Side-chain replacements in an antibody Fv against a lipocalin-like protein

The target was a lipocalin-like domain-containing protein from Pseudomonadota. The site lay along its strands and neighbouring loops, where charged and polar side chains surround a few nonpolar ones.

Target sequence: MQRGITFSLILLTTALSACTSKSPATDQSLVGSWQGMREESGKCQFLSWNTHFDPNGRFSITFFKDAQQTRPIQTERGSWSAANGKNELKTDGVRTPEIYNYKMLDGNTVHYVNTVKDPTADCQEDYEFTEHRVRG

Starting Fv: VH: QVQLVQSGAEVKKPGASVKVSCKASGYTFTSYYINWVRQAPRQGLEWMGMIDPRDDQTRYAQKFKDRVTMTRDTSTSTVYMELSSLRSEDTAVYYCARSSPRGDNGPFDYWGQGTLVTVSS VL: DIVMTQTPLSLSVTPGQPASISCRSSESLVGEDNPLSLYWYLHKPGQPPQLLIYLVDDRYSGVPDRFSGSGSGTDFTLKISRVEAEDVGVYYCMQRAKFPLTFGGGTKVEIK

Every structure and every effect on binding here was computed, and none was measured. Numbering is sequential along each chain, and antibody residues are marked heavy-chain or light-chain.

At the start, light-chain L36 lay against target K65, R71, P72 and I73, while light-chain D33, D57 and D58 formed salt bridges nearby. Heavy-chain T28 and S31 hydrogen-bonded to target D118. Each step modified the best design so far, the incumbent.

1. Heavy-chain P101W/D104F put aromatic rings at two CDR-H3 positions that had no consistent contact with the target. Set against the starting design, the variant was predicted to be a much stronger binder and became the incumbent. The pose shifted, yet heavy-chain W101 found no lasting partner and F104 only grazed target Q74. These contacts did not explain the gain, and neither replacement could be credited alone.

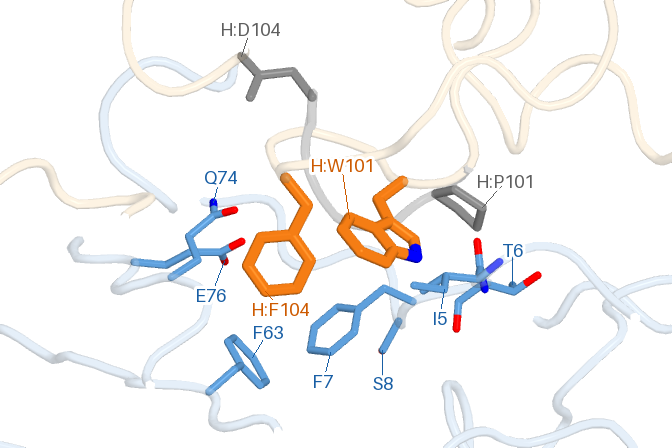
Heavy-chain P101W/D104F, with old side chains in gray, new ones in orange and target residues, including F7, F63, Q74 and E76, in blue. Here and below, any dashes link polar atoms that lie close in one sampled model; the description keeps to bonds found in a majority of the models.

2. Light-chain D57P/S61Y changed CDR-L2, where the aspartate formed salt bridges with target K65 and R71 and the serine had no regular partner. The predicted grip loosened greatly, and the incumbent stayed. The variant could not be placed reliably, so its contacts were unknown. Losing the charge pairs was a plausible cause, though proline's backbone restriction or the bulky tyrosine could also have contributed.

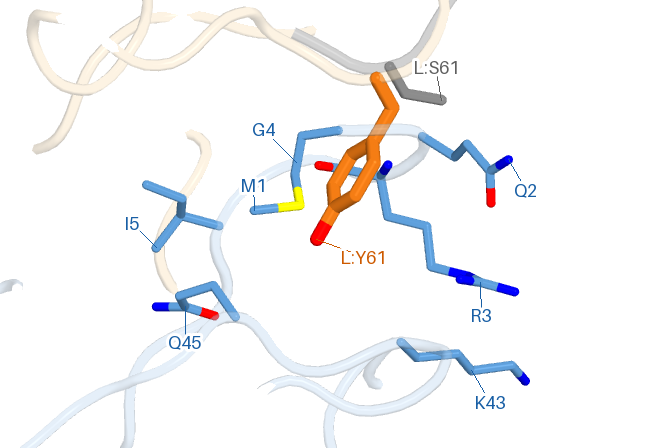
Light-chain S61Y, with the variant laid onto the earlier design's pose, near target M1 to I5, K43 and Q45.

3. Light-chain L36Y/S61M replaced the CDR-L1 leucine nestled among target K65, R71, P72 and I73, along with the same unengaged serine. Introducing the pair sharply decreased predicted affinity, and it was dropped. Again no trustworthy pose emerged. Tyrosine may have been too large for the leucine's niche, but this step and the previous one both changed light-chain S61, so a role for that serine could not be excluded.

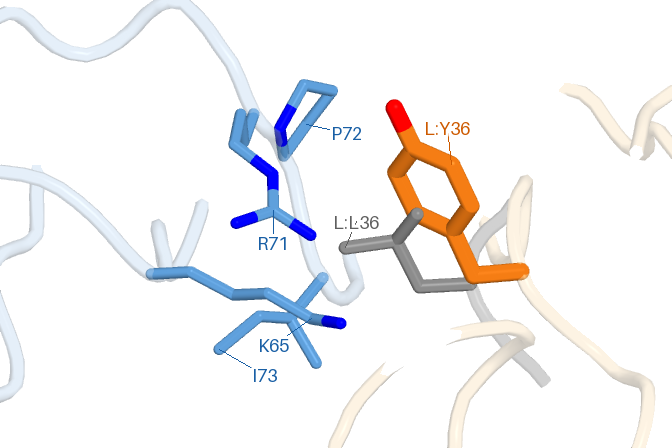
Light-chain L36Y beside target K65, R71, P72 and I73.

4. Heavy-chain P107D replaced a CDR-H3 proline that made no persistent target contact. According to the model, it likely enhanced binding, and it was carried forward. The aspartate made no lasting contact either, but the pose shifted: heavy-chain F104 now rested on target L47 and I73, and heavy-chain R102 on target F63. The benefit was probably indirect, with removal of the proline letting the loop settle onto these nonpolar strand residues.

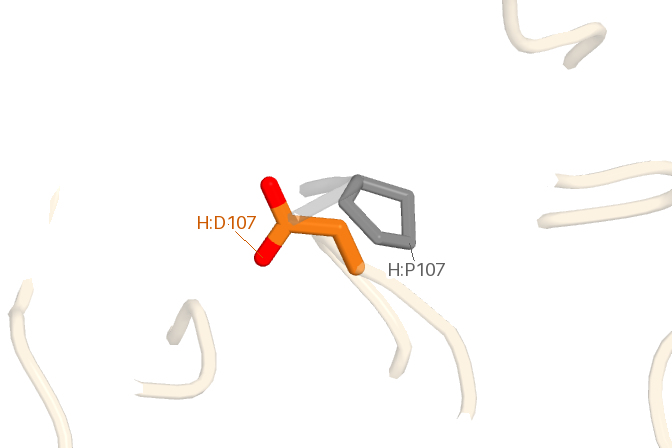
Heavy-chain P107D, with no target residue close enough to be drawn.

5. Heavy-chain F108R changed the adjacent CDR-H3 residue, which also lacked a stable target contact. With it in place, the target was predicted to be engaged worse than by the incumbent, which was retained. The arginine formed salt bridges with target D122 and D126, but the pose moved. Heavy-chain S31 lost its hydrogen bond to target D118, heavy-chain N105 lost one to the target Q45 backbone, and heavy-chain R102 left target F63. The new charge pairs apparently did not repay what they displaced.

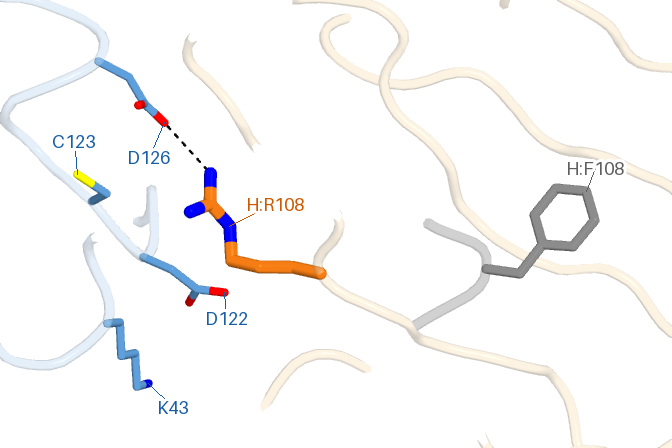
Heavy-chain F108R, with the old binder laid onto the new pose, near target K43, D122, C123 and D126.

6. Heavy-chain W101R came with light-chain A97V in CDR-L3. By now the tryptophan lay against target F7 and S8, while the alanine brushed target R3. Compared with the incumbent, the variant was a stronger binder in the prediction, and both replacements were kept. The arginine only skimmed target R3 and F7, and the valine had no regular partner. Heavy-chain D55 gained a hydrogen bond to the target T96 backbone, while light-chain R96 left target I5. Trading contacts at the target's N-terminus for that loop contact may have helped, though neither replacement was tested alone.

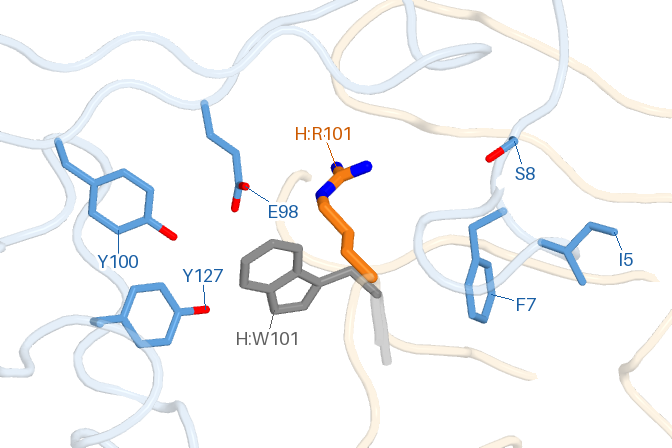
Heavy-chain W101R among target I5, F7, S8, E98, Y100 and Y127.

7. Heavy-chain S31R was paired with light-chain D33Y. The CDR-H1 serine hydrogen-bonded to target D118, and the CDR-L1 aspartate had a salt bridge with target R77 and a backbone-to-backbone hydrogen bond with T75. The modelled grip loosened, so the pair was discarded. The arginine lay against target V116, D118 and Y127, hydrogen-bonding to the last, and the tyrosine kept only the backbone bond. The shifted pose added contacts, including a salt bridge from light-chain E32 to target R77. However, heavy-chain D55 and Q57 lost their hydrogen bonds to the target backbone at G93, R95 and T96, which may have outweighed those gains.

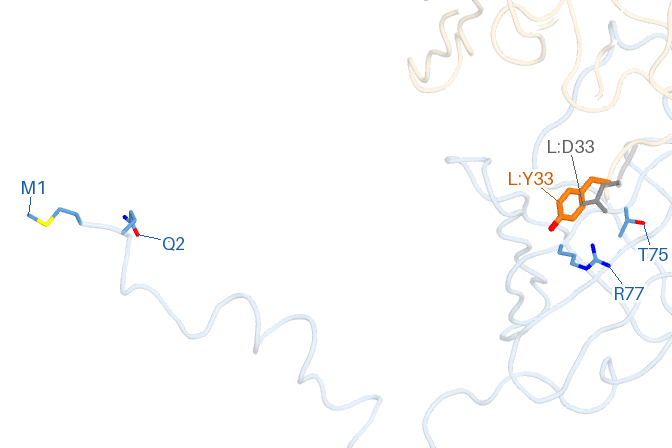
Light-chain D33Y near target M1, Q2, T75 and R77.

8. Light-chain D33Y was then tried alone, replacing the aspartate that held target T75 and R77. Introducing it left predicted affinity about unchanged, and the incumbent stayed. The pose shifted and the salt bridge disappeared, but the backbone bond survived. That salt bridge therefore seemed dispensable, which pointed to heavy-chain S31R, alone or in combination, as the liability in step 7.

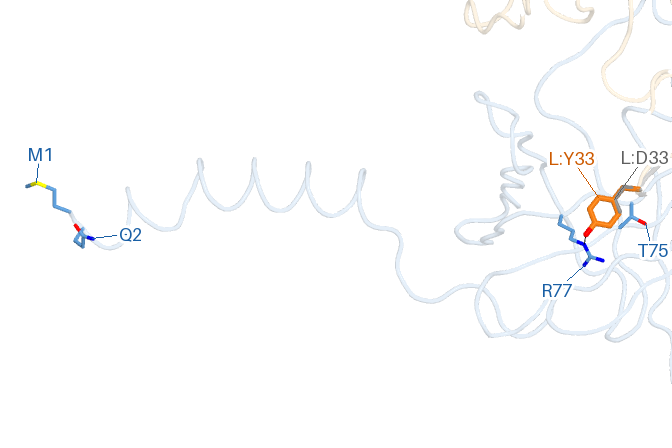
Light-chain D33Y as a single replacement, with target M1, Q2, T75 and R77.

9. Heavy-chain R101I/F104K replaced the arginine that skimmed target R3 and F7 and the phenylalanine now seated on target L47, F63 and I73. By the model's account, this likely diminished binding severely, and it was not kept. In a shifted pose, the isoleucine grazed target I5, T6 and F7, and the lysine lay against target C123 instead of the nonpolar patch. Heavy-chain D55 lost its bond to the target T96 backbone, and heavy-chain R102 came off target F63. Swapping a well-seated ring for a charge was the likelier cause, although the two effects were not separated.

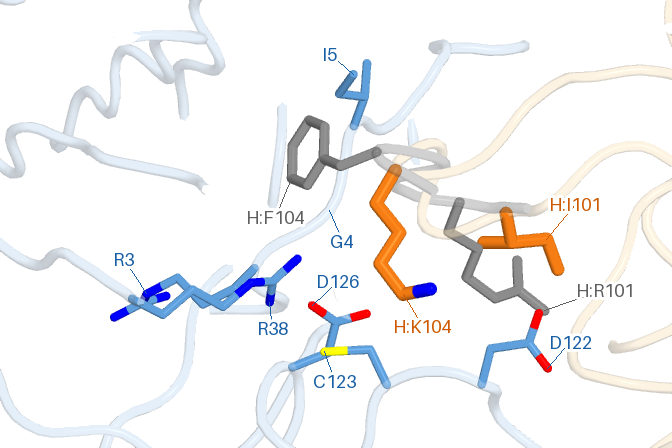
Heavy-chain R101I/F104K with target R3, I5, R38, D122, C123 and D126.

10. Heavy-chain G26A/S31T added a methyl group at each of two CDR-H1 positions, where the glycine just reached target T120 and the serine bonded to target D118. With both in place, the target was predicted to be engaged about as well as by the incumbent, which remained. The pose shifted, but alanine kept the marginal contact, and threonine kept the hydrogen bond while adding some packing against target D118. Retaining a small hydroxyl side chain probably explained why threonine was tolerated.

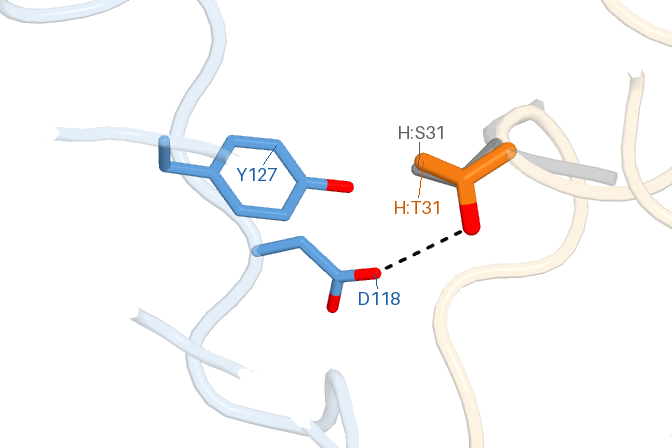
Heavy-chain S31T beside target D118 and Y127.

11. Heavy-chain R59V/R101F removed two arginines, the first in CDR-H2 with no settled contact and the second lightly touching target R3 and F7. Set against the incumbent, the variant was computed to be a roughly equivalent binder and was not adopted. The valine stayed unengaged, while the phenylalanine lay against target R3 and G4 and made a backbone-to-backbone hydrogen bond with I5. Extra contact with the target's N-terminus seemed to be worth little, unless the other replacement masked a gain.

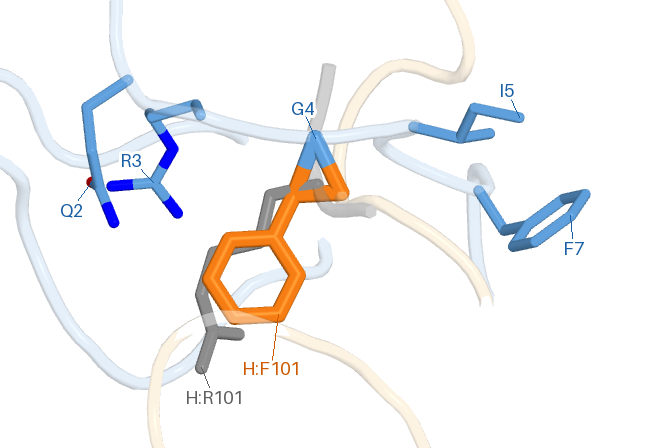
Heavy-chain R101F alongside target Q2, R3, G4, I5 and F7.

12. Light-chain D33N/D57L neutralised two aspartates, the first holding target T75 and R77 and the second bridging target K65 and R71. The predicted hold on the target weakened greatly, and the incumbent stood. In the altered pose, asparagine kept the backbone bond and hydrogen-bonded to target R77, whereas leucine merely leaned on target R71. Since light-chain position 33 had lost its charge harmlessly in step 8, the missing salt bridges at position 57 were the probable cause, consistent with step 2.

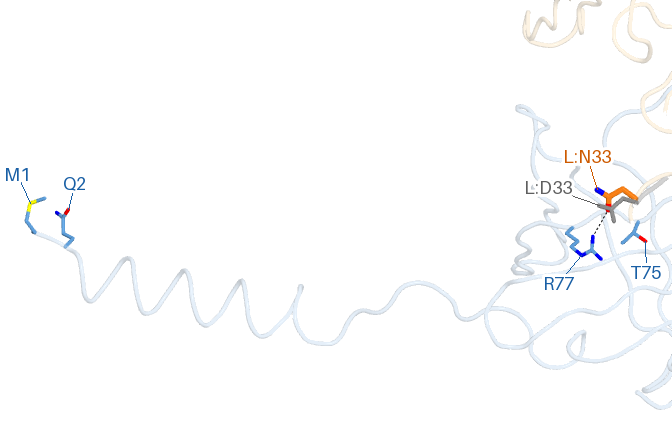
Light-chain D33N near target M1, Q2, T75 and R77.

13. Light-chain D33S/F99D again changed the partner of target T75 and R77, together with a CDR-L3 phenylalanine that had no sustained target contact. The model suggested that this likely had no real effect on binding, and it was not carried forward. The pose shifted, the serine kept only the backbone bond, and the new aspartate found no partner. Every residue tried at light-chain position 33 preserved that main-chain bond, which probably accounted for its tolerance.

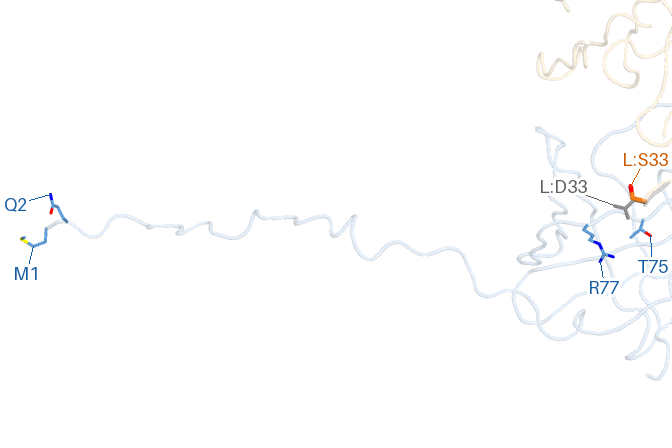
Light-chain D33S with target M1, Q2, T75 and R77.

14. Heavy-chain T58Y/S99M enlarged one residue in CDR-H2 and one in CDR-H3, neither in regular contact with the target. With these in place, predicted engagement about matched that of the incumbent, which was kept. Although the pose moved, neither new side chain found a lasting partner, so the added bulk presumably had nothing to act on.

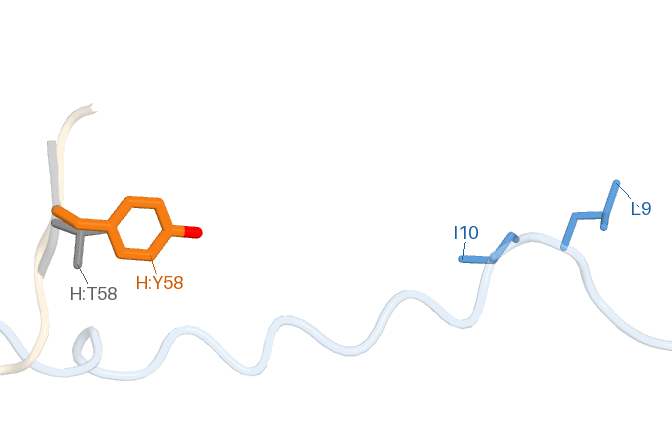
Heavy-chain T58Y near target L9 and I10.

The best design overall came from step 6 and was predicted to bind far better than the start, with a confidently modelled interface. Relative to the start, it carried heavy-chain P101R/D104F/P107D and light-chain A97V.

Final Fv: VH: QVQLVQSGAEVKKPGASVKVSCKASGYTFTSYYINWVRQAPRQGLEWMGMIDPRDDQTRYAQKFKDRVTMTRDTSTSTVYMELSSLRSEDTAVYYCARSSRRGFNGDFDYWGQGTLVTVSS VL: DIVMTQTPLSLSVTPGQPASISCRSSESLVGEDNPLSLYWYLHKPGQPPQLLIYLVDDRYSGVPDRFSGSGSGTDFTLKISRVEAEDVGVYYCMQRVKFPLTFGGGTKVEIK

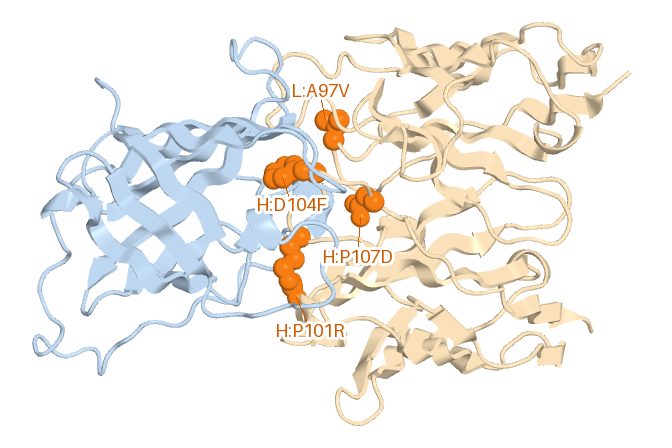
The whole final complex, with the target in pale blue, the binder in pale orange and side chains that differ from the start as orange spheres.

For this target, the predictions favored an aromatic ring at heavy-chain 104 over target L47, F63 and I73, an acid at light-chain 57 facing target K65 and R71, and leucine at light-chain 36 beside them, although each inference rested on paired replacements. They also favored aspartate over proline at heavy-chain 107 and a small hydroxyl side chain at heavy-chain 31 for target D118. Several residues that were never varied also carried the modelled interface: heavy-chain R102 paired with target E76 and E98, heavy-chain D55 and Q57 held the target loop from G93 to T96, and light-chain D58 paired with target K65. Light-chain 33 appeared to need only its backbone bond. The changes to avoid, by these predictions, were putting a charge on the nonpolar patch, removing the acid at light-chain 57, enlarging light-chain 36, and adding arginines at heavy-chain 31 or 108, where new contacts came at the expense of existing ones.